# Designing a minibinder for a bacterial HEPN domain protein

The target is a bacterial HEPN domain-containing protein, and the binder is a helical minibinder of 68 residues.

Target sequence: MKEDDIRILIQYRMEQADTALADAKFLIDGQRSPQSIVNRSYYAMFYAALALLQCQTKTPSKHTGVISLFDTEFVLKGVFPKELSKNFHKAFELRQKSDYRVMKKISAEQALDTWRKAREFVVALKNHVPP

Starting binder: QLSEEEKKFAFRPILARIYIFEDIDYKKLEEEFAKAFEGEDAKKIAKKIVKAAKKELKEILKKERRKQ

A model of the two together, with the target as the first chain:
């Protein structure tokens, strides 16, 4: 893949992250499902992390691969604080519980907190991507 | 001593997990990563990797304290 193609894909992934944050905000403002808000917030973080992995020409095929590579390639190396990873893991866990398992309710308060942390996450990762 | 396959597959994810999260249930962690290995020694291999990761974590934390 050529360098210009990689840069376009990175920009596209960051735009996906922004769209997911905006969608989550729309859902918050409409007092919609906390599960939907968490889902969109999680995907915002996911797309931002995926954009960074594109800078390293890494294309994991699974969600757990994206989170693991973010941790090993950035957090373990001291590029980002541990708190960003904790927030990413928490969002993934909350999404998994709403989609997969025993109905543990996500509160509106948890959903709003997840969105705020997703916004911080996306900002931090964007600042790391070279112009 | 860890093999290249063990390092490539599990060591760095385990190290990252124990670096990021402070209240780790190491038995659960070993069981989680043992599922990635086939054969009767899966738990033994996972335990070996976790032990190596704990040793490396101590060195990382030492270096971080000296920088601060």
């Amino acid at each position: 893949m050529k360098e210009d193609d990689i840069r376009i894909l990175i920009q596209y992934r960051m735009e996906q992250a922004d769209t997911a944050l905006a969608d989550a905000k729309f859902l918050i403002d409409g007092q919609r499902s906390p599960q939907s808000i968490v889902n969109r917030s999680y995907y915002a973080m996911f797309y931002a992390a995926l954009a960074l992995l594109q800078c390293q020409t890494k294309t994991p095929s699974k969600h757990t691969g994206v989170i693991s590579l973010f941790d090993t390639e950035f957090v373990l190396k001291g590029v980002f604080p541990k708190e960003l990873s904790k927030n990413f893991h928490k969002a993934f866990e909350l999404r998994q519980k709403s989609d997969y398992r025993v109905m543990k309710k996500i509160s509106a308060e948890q959903a709003l907190d997840t969105w705020r942390k997703a916004r911080e996450f996306v900002v931090a990762l964007k600042n790391h991507v070279p112009p | 001593q860890l093999s290249e396959e063990e390092k490539k597959f599990a060591f760095r994810p385990i190290l990252a997990r124990i670096y990021i999260f402070e209240d780790i249930d190491y038995k659960k962690l070993e069981e989680e990563f043992a599922k990635a290995f086939e054969g009767e020694d899966a738990k033994k291999i996972a335990k070996k990797i976790v032990k190596a990761a704990k040793k490396e974590l101590k060195e990382i934390l030492k270096k971080e304290r000296r920088k601060q």

The site spans helices and loops between target residues H63 and H89. Initially, the binder meets it with R12, L15, A16, Y19 and I20 on its first helix, and F21 in the following loop.

All structures and all verdicts on binding here are computed, not measured. Each round alters the template, meaning the best design so far.

## Round 1: L15F and Y19F

Do L15F and Y19F leave binding intact? No, they are predicted to impair it severely.

In the template, L15 rests on target L76, while Y19 lies against target V75, L76 and K82 and forms a backbone hydrogen bond with K82. The variant has no reliable pose. Either extra bulk at 15 or the missing hydroxyl at 19 could be responsible.

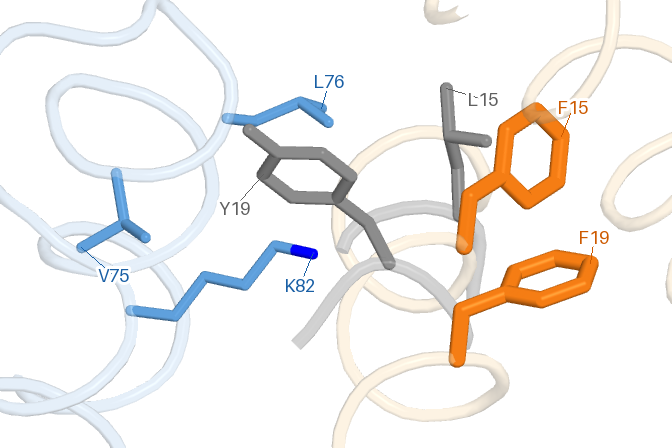
L15F and Y19F overlaid on the template's pose near V75, L76 and K82, with old side chains gray, new ones orange and target residues blue. The close-ups each come from a single predicted structure, whose polar contacts are dashed; a bond that most other predictions lack is treated as absent in the text.

## Round 2: R12F, L15V, F21K and A34F

Are R12F, L15V, F21K and A34F an upgrade over the template? No, they are a large predicted downgrade.

Binder R12 forms a salt bridge with target E73 and a hydrogen bond to the T72 backbone, neither of which a phenylalanine side chain can make. F21K brings a positive charge where a ring lay against target K86 and H89. Valine shortens position 15, while A34, on the second helix, had no lasting contact. No dependable pose emerges to separate these effects.

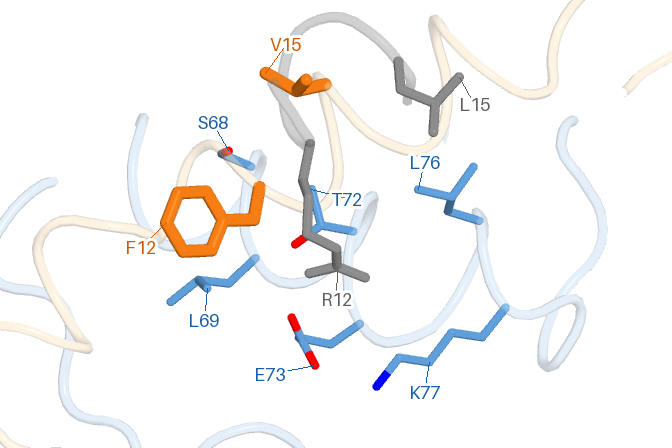
R12F and L15V overlaid on the template's pose near target T72, E73 and L76.

## Round 3: Y19H and F21L

How do Y19H and F21L affect binding strength? Predicted strength drops sharply.

Both side chains shrink, and the binder cannot be placed with confidence. The larger rings may be needed to cover target V75, L76, K86 and H89.

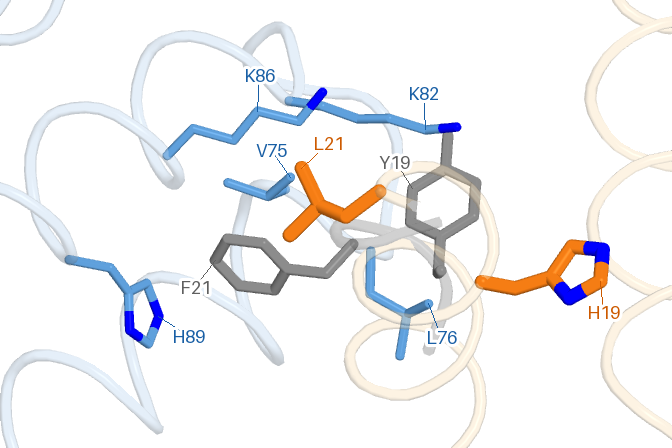
Y19H and F21L overlaid on the template's pose near target V75, L76, K82, K86 and H89.

## Round 4: P13V and L57V

With P13V and L57V, does the binder hold on any differently? Yes, it is predicted to hold on better.

Binder P13 only grazes target S68 and T72. V13 settles against S68, and binder F9 gains contact with target L69. Replacing proline restores a backbone NH, which may steady the helix. Position 57, on the third helix, stays off the interface, though its contribution cannot be excluded. This variant becomes the template.

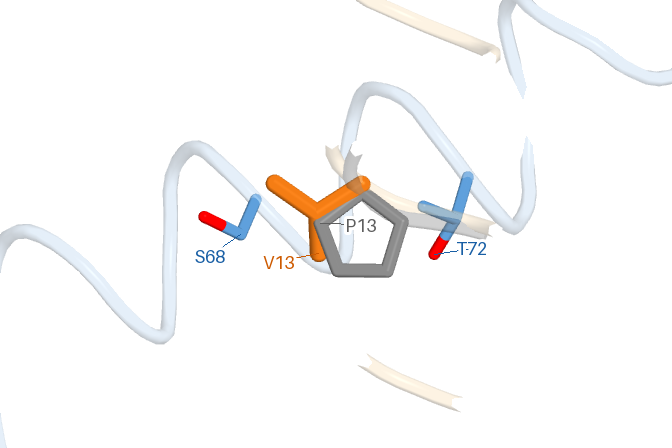
P13V beside target S68 and T72.

## Round 5: L15T and Y19E

Is it true that L15T and Y19E would impair recognition? Yes, predicted recognition suffers badly.

Both positions lie against target L76, and a small polar threonine and a charged glutamate probably make poor partners for leucine. Glutamate might have paired with target K82, but no trustworthy pose is found.

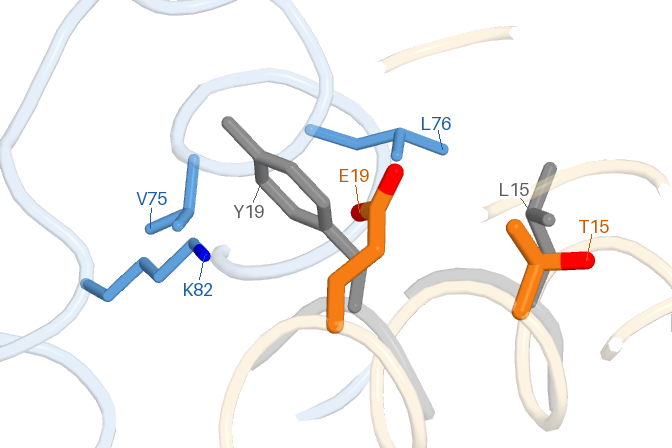
L15T and Y19E overlaid on the template's pose near target V75, L76 and K82.

## Round 6: L15M and Y19R

Do L15M and Y19R undermine what the template does well? Yes, heavily, according to the prediction.

M15 loses touch with target L76. R19 keeps L76 and the backbone hydrogen bond to target K82, but no longer lies against that lysine, perhaps because like charges repel. Binder R12 also loses its hydrogen bond to T72. Long, flexible side chains appear to be poor stand-ins for this pair.

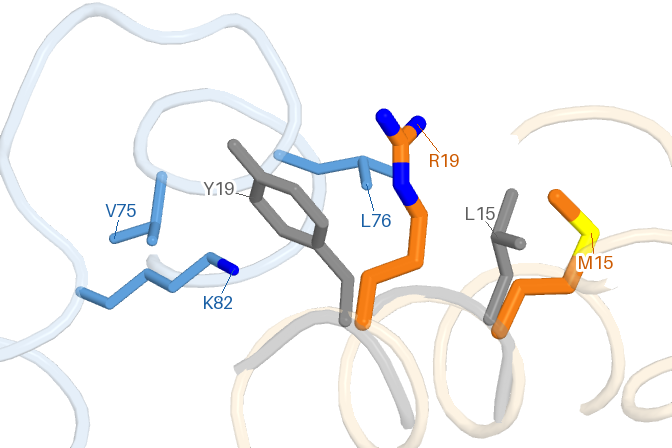
L15M and Y19R beside target V75, L76 and K82.

## Round 7: I20V and V57L

Does binding survive I20V and V57L unharmed? No, it is predicted to weaken.

Binder I20 touches target D71, V75 and S85. Valine, one carbon smaller, touches S85 and K86 but loses D71 and V75, suggesting that it underfills the space. R12's hydrogen bond to T72 also disappears. V57L restores the original leucine, away from the target.

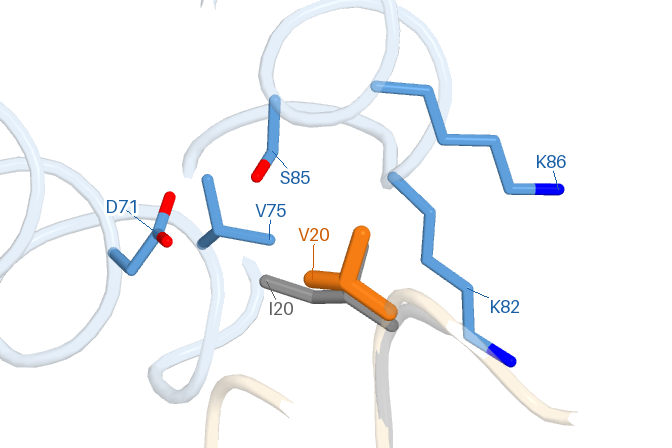
I20V among target D71, V75, S85 and K86.

## Round 8: Y19N and F21L

Do Y19N and F21L improve on the template? No, the prediction is a steep step down.

Asparagine is short and polar, so it is unlikely to cover target L76 and K82 as tyrosine does. F21L again removes the ring beside target K86 and H89. Without a credible pose, either could be the cause.

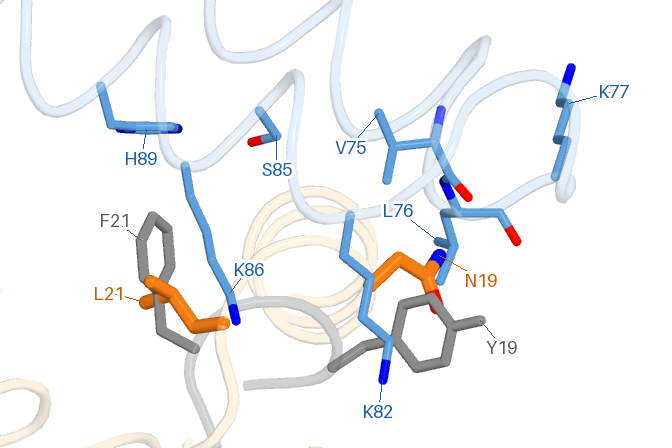
Y19N and F21L overlaid on the template's pose near target L76, K82, K86 and H89.

## Round 9: L15I, A16K, Y19R and I20L

What do L15I, A16K, Y19R and I20L do to binding strength? It falls greatly in the prediction.

Little A16 sits against target D71 and L76, where lysine may lack room despite D71's opposite charge. Positions 15 and 20 change their branching, and 19 loses its ring. The variant finds no convincing pose.

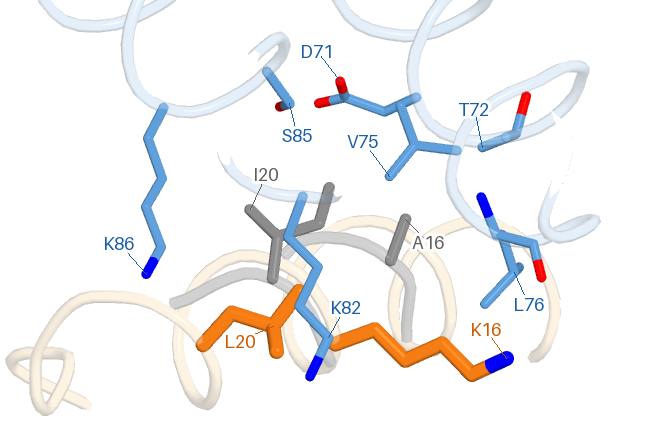
A16K and I20L overlaid on the template's pose near target D71, V75, L76 and S85.

## Round 10: K35E and Q68R

Do K35E and Q68R change the binder's hold? Not really; the predicted hold is about the same.

Neither position, on the second helix and at the chain's end, steadily touches the target before or after, which probably explains the tolerance. The template stays.

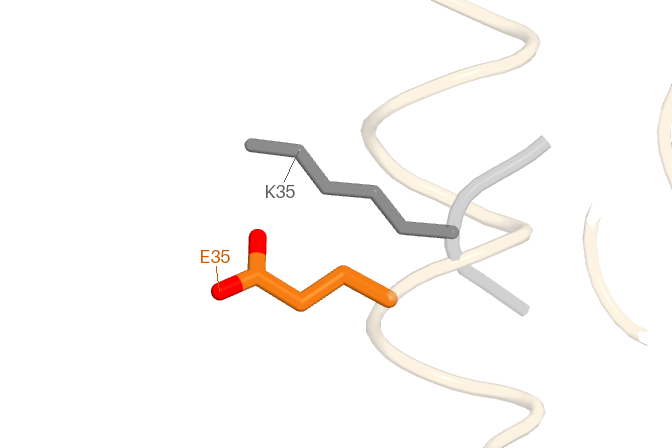
K35E, with no target residue close enough to draw.

## Round 11: F9Y, R12Y, A16P and Y19D

Would F9Y, R12Y, A16P and Y19D harm recognition? Yes, the predicted harm is severe.

F9Y adds a hydroxyl near target L69, R12Y removes the charge paired with target E73, and Y19D puts an acid beside target L76. Proline at 16 may also kink the binding helix. With no reliable pose, these remain inferences.

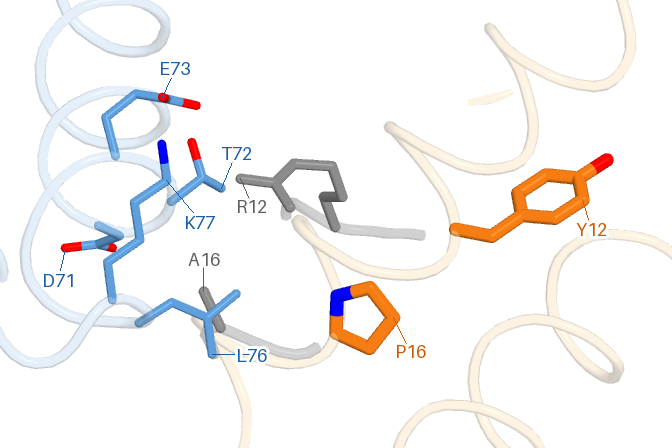
R12Y and A16P overlaid on the template's pose near target D71, T72, E73 and L76.

## Round 12: E4P, I18L, A36E and K62E

Do E4P, I18L, A36E and K62E erode the template's strengths? No, they are predicted to build on them.

None of these binder positions has a steady target contact before or after, so the contacts do not explain the gain. Effects on the fold or overall charge are possible. All four enter the template.

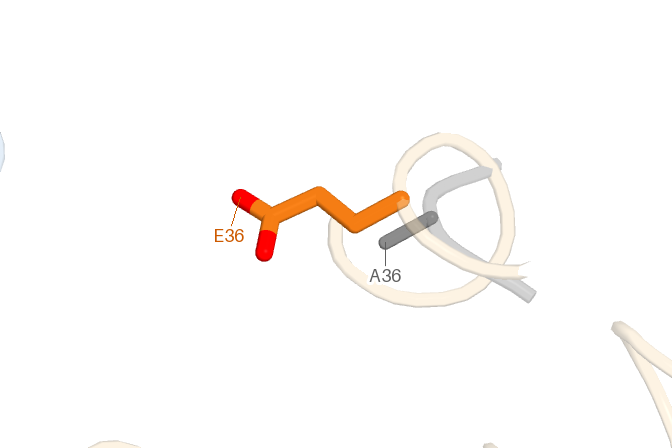
A36E, with no target residue close enough to draw.

## Round 13: K8A, F9W, V13I and I20V

Do K8A, F9W, V13I and I20V preserve binding? No, predicted binding declines.

W9 adds target T64 to its L69 contact, but I13 keeps only S68, losing the T72 contact that V13 has in this template. Position 8 stays clear of the target. V20 again loses D71 and V75. That repeat points toward isoleucine at 20, although I20V is never tested alone.

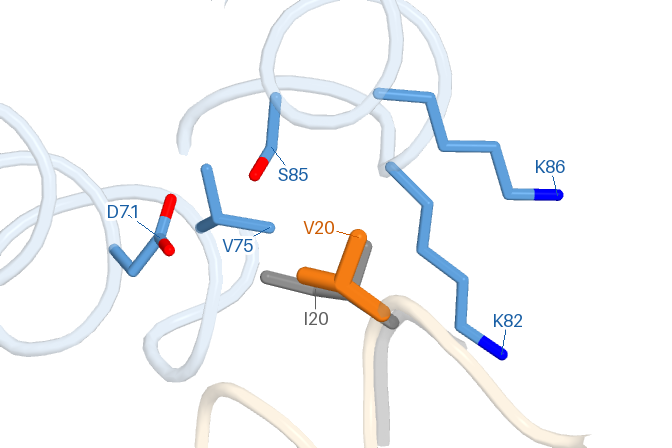
I20V among target D71, V75, S85 and K86.

## Round 14: R12T and I20W

Are R12T and I20W a step up from the template? No, they are a major predicted downgrade.

Threonine cannot replace R12's salt bridge to target E73, and tryptophan may overfill the space among target D71, V75, S85 and K86. The binder's placement becomes uncertain.

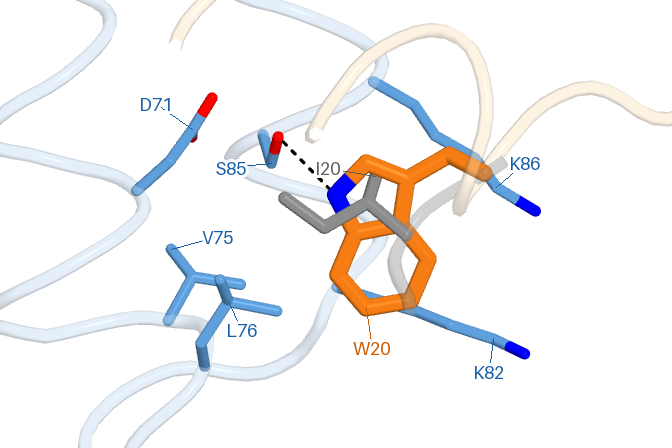
I20W overlaid on the template's pose near target D71, V75, S85 and K86.

## Round 15: K8E, A10Y, E22P and K48Q

What impact do K8E, A10Y, E22P and K48Q have on binding strength? Predicted strength increases.

Y10 brushes target H63 and T64, which alanine did not, while positions 8 and 48 make no steady contact. Yet E22P gives up a salt bridge to target K82, and R12 loses its hydrogen bond to T72. The contacts therefore explain little; proline may stiffen the loop after F21. All four are carried forward.

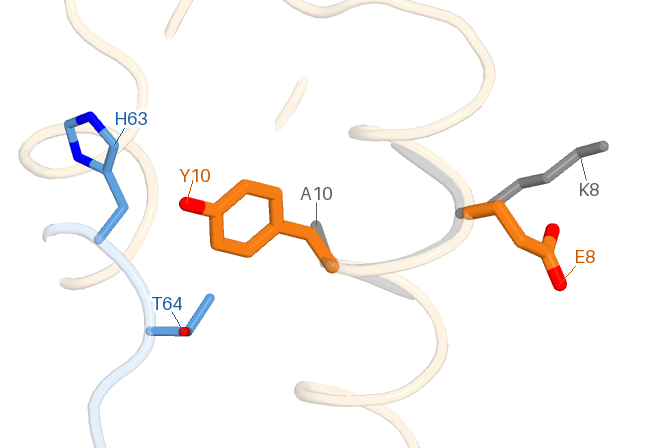
A10Y and K8E, shown with target H63 and T64.

## Round 16: E6Q and E59K

With E6Q and E59K swapped in, does the hold differ? Not appreciably, the prediction says.

Both positions, on the first and third helices, remain out of steady contact with the target. Neither substitution is kept.

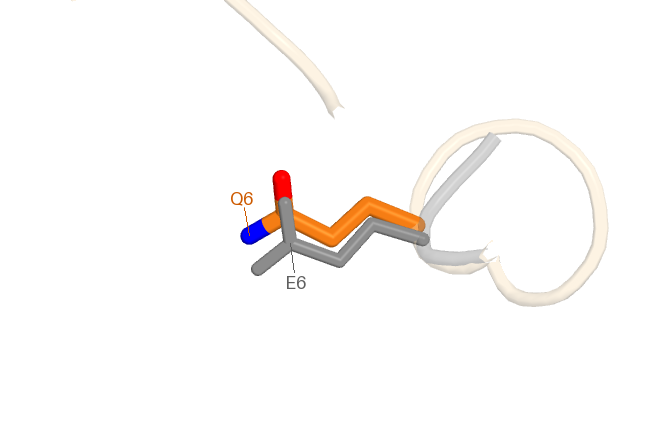
E6Q, with no target residue close enough to draw.

## What this target wants

The best design comes from round 15 and also carries the substitutions of rounds 4 and 12. It is predicted to bind far better than the start, with a confidently modelled interface.

Final binder: QLSPEEKEFYFRVILARLYIFPDIDYKKLEEEFAKEFEGEDAKKIAKQIVKAAKKEVKEILEKERRKQ

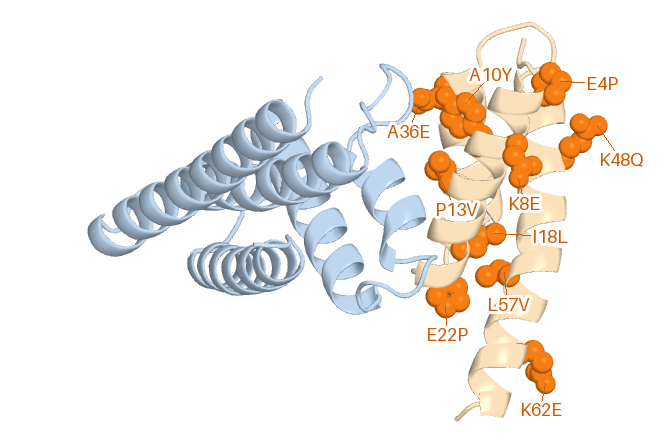
The final complex, with the target pale blue, the binder pale orange and side chains that differ from the start as orange spheres.

The predictions favor a closely fitted, largely nonpolar face along the binder's first helix and adjoining loop. At its center are leucine at 15 against target L76, a small alanine at 16 against D71, T72 and L76, and tyrosine at 19 across V75, L76 and K82. A medium, branched isoleucine at 20 fits among D71, V75, S85 and K86. Every variant replacing Y19 fares far worse, although each carries other substitutions too.

At one end, aromatic F21 covers target K86 and H89, with binder R17 also meeting H89. At the other, F9 lies on target T64 and L69, compact V13 meets S68 and T72, and binder E36 now touches H63. Variants replacing R12 do poorly, but its role is unclear: it ends without its salt bridge or hydrogen bond, near the like charge of target K77.

The predictions argue against proline within the contact stretch of the helix, charged or small polar residues at 15 and 19, resizing 16 or 20, and removing the ring at 21. Positions outside the interface appear more forgiving and can offer predicted gains.